# Side-chain replacements in a minibinder against a Microscilla antirepressor-domain protein

The target was an AntA/AntB antirepressor domain-containing protein from Microscilla, possibly a single domain of it.

Target sequence: MKDLMNEITLYLQSDQVFPVDFEAFWQWCGYSTKQKAEQMLQKNFTQGIDFNFNREVKVQKEGKRQVTRKIKTYQLTIDCAKSFAMLAQTEKGREVRLYFLECEKRLKALTKGKNKLQILKESVETLIDHEERISDLEQEREEAKVYLAAINKAPSQTLFVDTRRAFDHLIKSYAIAKGIPPQEVYATFYRQFSIRYQVQLYHLAQKADKTPIAWIESRGYITQAYDLARELFVE

Starting binder sequence: SDYVSRADFEMMREVADKMEGFLERLLRRVRASRRFRRESRRAVRRAKRLLAAGERTGLPRGIYFEILDLFDEVIHFEIMLLAAQ

Modelled complex:
Amino acid sequence: MKDLMNEITLYLQSDQVFPVDFEAFWQWCGYSTKQKAEQMLQKNFTQGIDFNFNREVKVQKEGKRQVTRKIKTYQLTIDCAKSFAMLAQTEKGREVRLYFLECEKRLKALTKGKNKLQILKESVETLIDHEERISDLEQEREEAKVYLAAINKAPSQTLFVDTRRAFDHLIKSYAIAKGIPPQEVYATFYRQFSIRYQVQLYHLAQKADKTPIAWIESRGYITQAYDLARELFVE
Amino acid sequence: SDYVSRADFEMMREVADKMEGFLERLLRRVRASRRFRRESRRAVRRAKRLLAAGERTGLPRGIYFEILDLFDEVIHFEIMLLAAQ
């Protein structure tokens, strides 16, 4: 079943202690491999309280032969699933976190002293506002991806009025498209620039009392920096 | 005192309209089972029918609480649709 909505409905209607099937759930949270998801689960949660597991035998194809494997299948409490999604640090994890935060806000309605009608009004208004903000972020991400695809097709020597601005825009667009802080993308770039051109960039920039990118620009390397950024960050 | 104030009645109508509009927007975006679509629409439509009946005769306090329970259901459906998006 690929319809996440049906799975969430089944979980919410269940009286089971461990109603959430981890096998589909970790993928919905946006993990790339089961092993990474298992590590997160086992590191942060407790067997018997937050989750249980079974060992199952699975027949797998490896090339032209069948191989039997013992695998663990996990079942989670609702609370564990909520906390796991909050820890996932993925785009899908952000949406799942929004869901759980709104559910908890509604459950706490009686403890705030506000009347129920006003709380329901505020809840639907909050959900609308959040959906609009999520849509704006998704549009920004798609625009960044379109920009990166467009510069991949352009010659590396395409003239910009301001090559420094073009470099900064490429770095920021990559950061947005990947959901990474721009500072981390700049740090990766500076490390690779230092390797490529065999310079101690941070030391030289510090000695000149400049940021690394200001130093690169002042030395006439901004075109080479832009070309390297295209190699590193444009597919 | 056995009837809902006009102010609360008008607020209930506003909330019902917002919930219906948002639910339909989400249902257009999210692939949902036939059962889910039917149940979610039924909840908001029932709330609106009760409000329409109350327009003529006033809304008794007991029906007010029934409509609030229906609004709870609609919010829950909307949260599920958002999570599935």

All structures and outcomes described here were predicted by computation, and none was measured.

## Round 1: E14K

E14, on helix 1 of the binder, had no assignable partner because the starting design could not be placed reliably on the target. Once E14K was introduced, the predicted interaction weakened. The variant's placement was also uncertain, so no contact explained the cost of reversing this charge. The starting design remained the baseline.

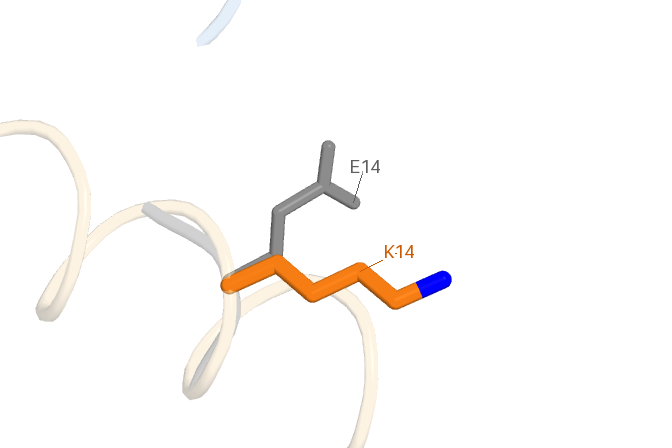
E14K is shown with the old binder laid onto the new pose, the old side chain gray and the new one orange, and no target residue (blue in close-ups) near enough to draw. Throughout, dashed lines are the polar contacts of just the one model drawn; the description keeps to bonds found in a majority of the models.

## Round 2: A83L

A83, on helix 3 of the binder, likewise had no defined contacts. By prediction, A83L was likely a wash. The larger hydrophobic side chain left the binding mode unresolved, and alanine was kept.

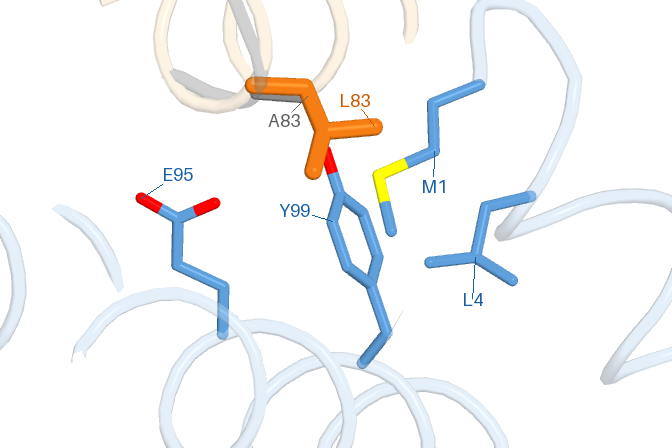
A83L is shown in an overlay with target residues M1, L4, E95 and Y99.

## Round 3: F22L/E78L

Leucine replaced both the aromatic F22 on binder helix 1 and the acidic E78 on helix 3, neither of which had an assignable partner. Built from the baseline, the F22L/E78L variant was predicted to be the stronger binder.

A defined complex now emerged. Binder L22 lay against target L127, I128 and E131, and binder L78 also met L127. Removing a carboxylate from beside this hydrophobic patch probably helped, since burying a charge is costly, although the round did not separate the replacements. Both were carried forward.

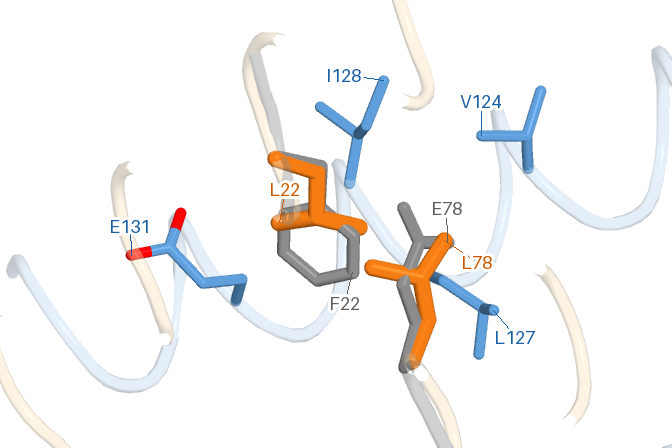
F22L/E78L is shown in an overlay with target residues V124, L127, I128 and E131.

## Round 4: R25E/I79H

In the new baseline, R25 on binder helix 1 formed a salt bridge with target E131, and I79 on helix 3 rested against target E102 and L127. Predicted affinity after R25E/I79H stood below that of the baseline.

The variant had no dependable placement and was set aside. Glutamate would have faced a like charge, while histidine would have brought a polar ring against the target's leucine. Either could have accounted for the loss.

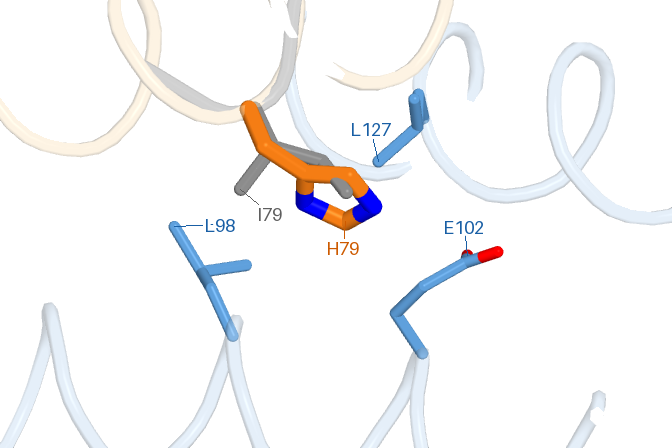
I79H is laid onto the baseline pose beside target residues L98, E102 and L127.

## Round 5: D8L/K18N

Both replacements lay on binder helix 1. D8 touched target L117, while K18 ran along target V124 and I128 and paired with E125, close to the like charge of target K121. Against the baseline, D8L/K18N was computed to be far weaker.

No reliable complex remained, and the pair was dropped. Asparagine, being short and neutral, probably could supply neither the salt bridge nor the aliphatic reach of lysine, though a contribution from D8L could not be excluded.

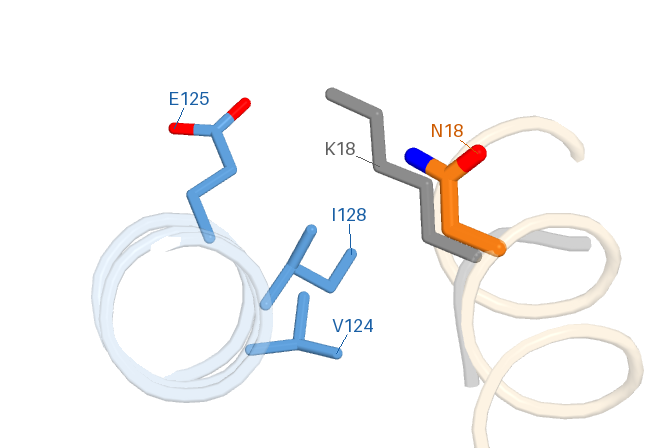
K18N is laid onto the baseline pose beside target residues V124, E125 and I128.

## Round 6: F71P/D72P

On binder helix 3, F71 contacted target L120, and D72 formed salt bridges with target R106 and K116. With F71P/D72P engineered into the binder, the target was expected to find it a far looser partner.

The variant could not be positioned with confidence and was discarded. Proline lacks the backbone amide hydrogen on which a helix depends, so consecutive prolines probably distorted helix 3, besides removing an aromatic contact and a complementary charge.

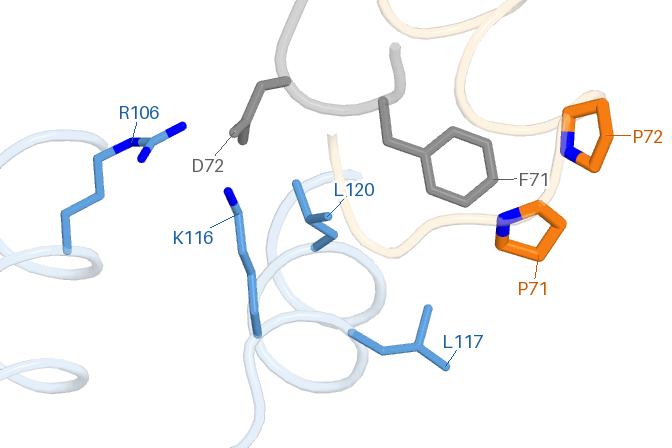
F71P/D72P is laid onto the baseline pose beside target residues R106, K116, L117 and L120.

## Round 7: L22K/I75L

Binder L22 covered target L127, I128 and E131, while I75 on helix 3 sat against target S123, V124 and L127. Once L22K/I75L was introduced, the modelled interaction weakened sharply.

The binding mode became uncertain, and the baseline stood. Lysine probably brought a charge too close to the hydrophobic patch. Leucine, although equal to isoleucine in size, branches differently and may also have fitted less well.

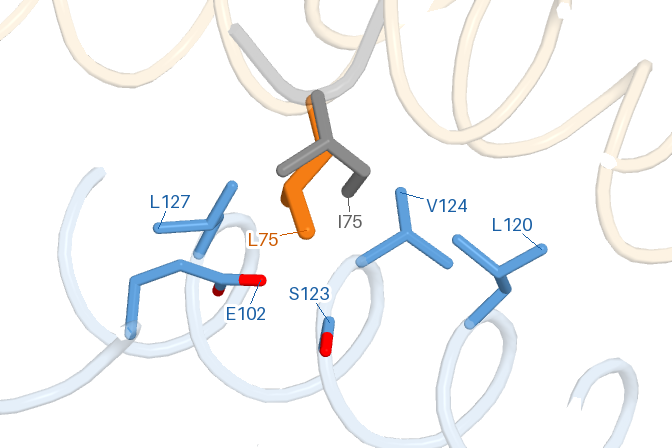
I75L is laid onto the baseline pose beside target residues E102, L120, S123, V124 and L127.

## Round 8: E14D/K18R

On binder helix 1, E14 lay near the like charge of target E125, while K18 paired with that glutamate and touched target V124 and I128. The predictions suggested that E14D/K18R made little difference.

D14 had no consistent partner. R18 kept the salt bridge and the I128 contact, but no longer met V124 or approached target K121. Preserving both charges probably preserved most of what mattered here. The pair was not adopted.

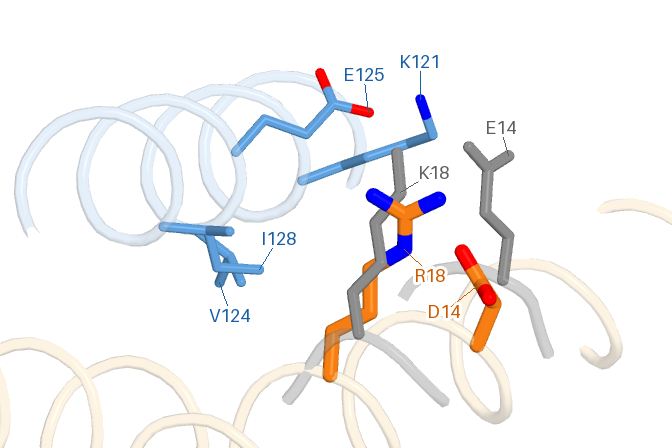
E14D/K18R is shown with target residues K121, V124, E125 and I128.

## Round 9: L22F/L78F

Binder L22 and L78 converged on target L127, with L22 also reaching I128 and E131. The L22F/L78F variant, built from the baseline, was predicted to be by far the stronger binder and became the new baseline.

The phenylalanines met the same target residues, probably covering them more fully. Elsewhere, binder R25 and R29 gained salt bridges to target E132 and E138, respectively, and binder H76 gained a hydrogen bond to target Y99. Binder K18 lost its packing against target V124 and I128, as did R29 against target E131.

Because position 22 had returned to its starting identity, this design differed from the start only by E78F. That replacement therefore explained the gain over the start, although each ring's share of the gain over the leucine pair remained unknown.

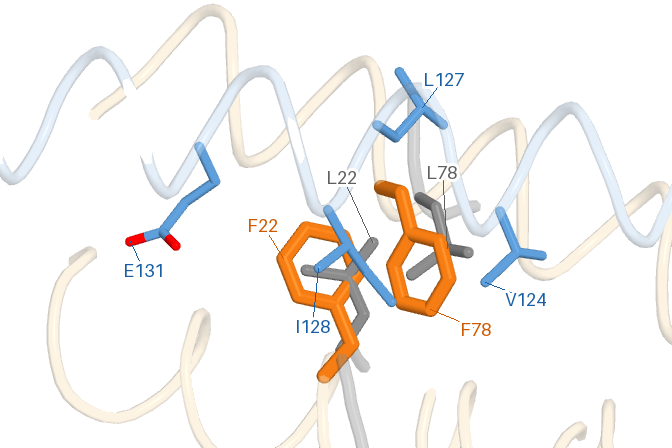
L22F/L78F is shown with target residues V124, L127, I128 and E131.

## Round 10: V15I/H76P

V15 on binder helix 1 touched target K121. H76 on helix 3 nestled among target M1, M5 and Y99 and hydrogen-bonded to the tyrosine. Computed affinity after V15I/H76P stood far below that of the baseline.

No new contacts could be assigned, and neither replacement was kept. Proline was the likelier cause, since it removed the imidazole and could have kinked the helix, but V15I was not tested alone.

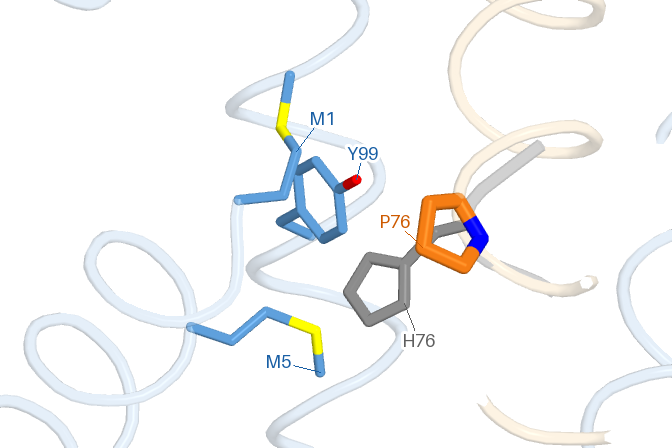
H76P is laid onto the baseline pose beside target residues M1, M5 and Y99.

## Round 11: L82K/A84V

Near the end of binder helix 3, L82 lay against target L127 and E131, and A84 against target E91. Compared with the baseline, L82K/A84V was far weaker in predicted binding.

The variant lacked a trustworthy placement and was dropped. Lysine might have paired with E131, but its charge probably suited the adjoining L127 poorly. Valine, bulkier and less favorable in a helix than alanine, may have added to the cost.

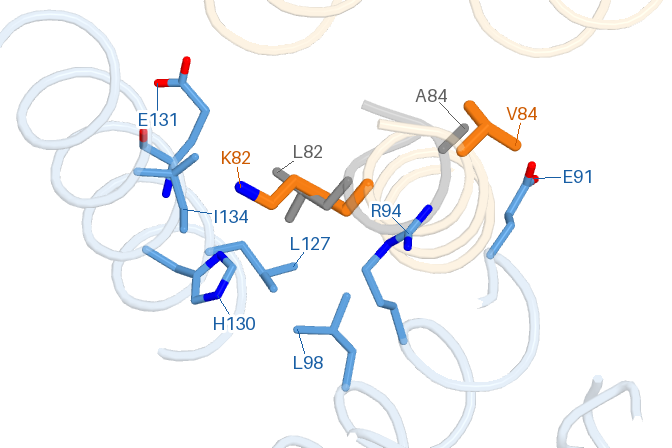
L82K/A84V is laid onto the baseline pose beside target residues including E91, L98, L127 and E131.

## Round 12: M80R

M80, on binder helix 3, contacted the target's N-terminal M1. With M80R engineered into the binder, the target was expected to find it a tighter partner, and the variant became the baseline.

R80 gave up the M1 contact and only grazed target E91 and E95. A positive charge near these glutamates may have offered general electrostatic attraction, but no salt bridge appeared, and such light contacts did not fully explain the gain.

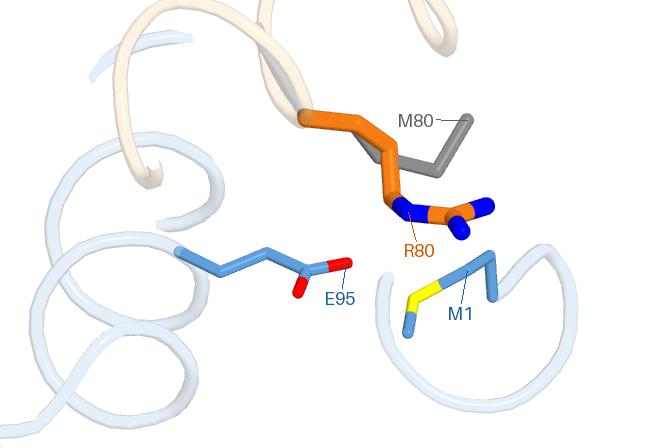
M80R is shown with target residues M1 and E95.

## Round 13: I75T

Binder I75 was seated against target S123, V124 and L127. Once I75T was introduced, the predicted interaction weakened greatly.

T75 merely brushed target L120, V124 and L127. Binder H76 lost its hydrogen bond to target Y99, while binder R29 regained packing against target E131. Threonine retained the branching of isoleucine but was smaller and polar, so this single replacement suggested that the site needed hydrophobic bulk. Isoleucine stayed.

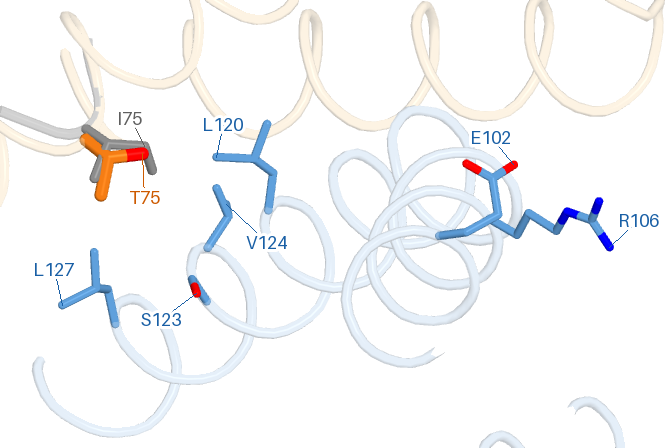
I75T is shown with target residues including L120, S123, V124 and L127.

## Round 14: L26Y/L82S

L26 on binder helix 1 made only glancing contact with target E131, whereas binder L82 rested on both L127 and E131. By prediction, L26Y/L82S was likely a major setback.

Y26 made fuller contact with E131, but S82 only skimmed target L98. Binder R25 lost its salt bridge to E131, and binder I79 parted from L127. The small serine probably left the hydrophobic patch exposed, though tyrosine may also have displaced R25. Neither was retained.

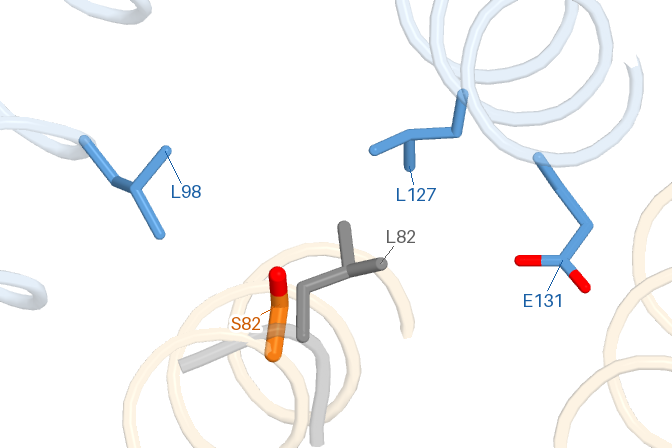
L82S is shown with target residues L98, L127 and E131.

## Round 15: Y64S/A84I

At opposite ends of binder helix 3, Y64 lightly touched target L117, and A84 met target E91. Built from the baseline, the Y64S/A84I variant was predicted to be much the weaker binder and was set aside.

S64 had no persistent partner, and I84 still met E91. Binder I79 lost contact with target L127, while binder R29 settled against target E131. The local contacts explained little. Losing the tyrosine may have loosened the binder's fold, or the bulkier isoleucine may have shifted helix 3.

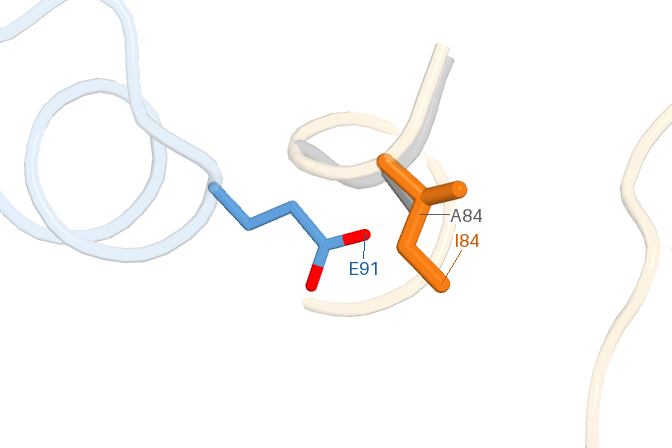
A84I is shown with target residue E91.

## The resulting design: E78F/M80R

The best-ranked design was that of round 12. It differed from the start by E78F/M80R and was predicted to bind far better, through a confidently modelled interface.

Final binder sequence: SDYVSRADFEMMREVADKMEGFLERLLRRVRASRRFRRESRRAVRRAKRLLAAGERTGLPRGIYFEILDLFDEVIHFFIRLLAAQ

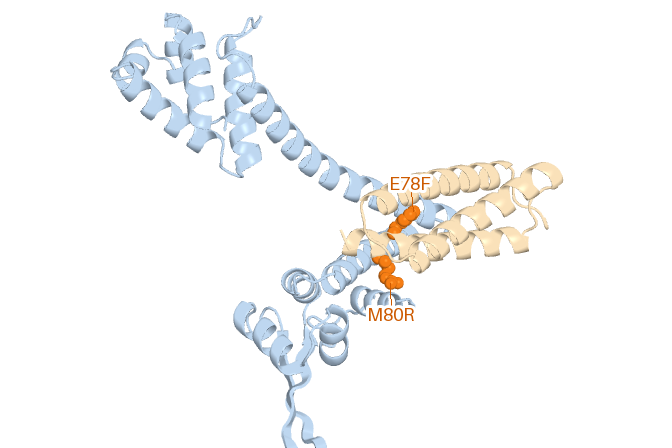
The final complex is shown with the target pale blue, the binder pale orange and the E78F/M80R side chains as orange spheres.

## What the predictions favored

The predictions favored hydrophobic cover for target V124, L127 and I128, supplied by binder positions 22, 75, 78, 79 and 82. The best combination had phenylalanine at 22 and 78, isoleucine at 75 and 79, and leucine at 82. The clearest evidence was for phenylalanine over glutamate at 78 and isoleucine over threonine at 75.

Around this core, the favored design matched the target's charges. Binder K18, R25 and R29 faced target E125, E131, E132 and E138, binder D72 paired with target R106, and binder R80 lay near target E91 and E95. Binder H76 added a hydrogen bond to target Y99.

The predictions disfavored polar or charged residues in the core and proline within helix 3. Variants that lost the positive charge at binder position 18 or 25, or enlarged A84, also fared worse, although each carried another replacement that could have been responsible.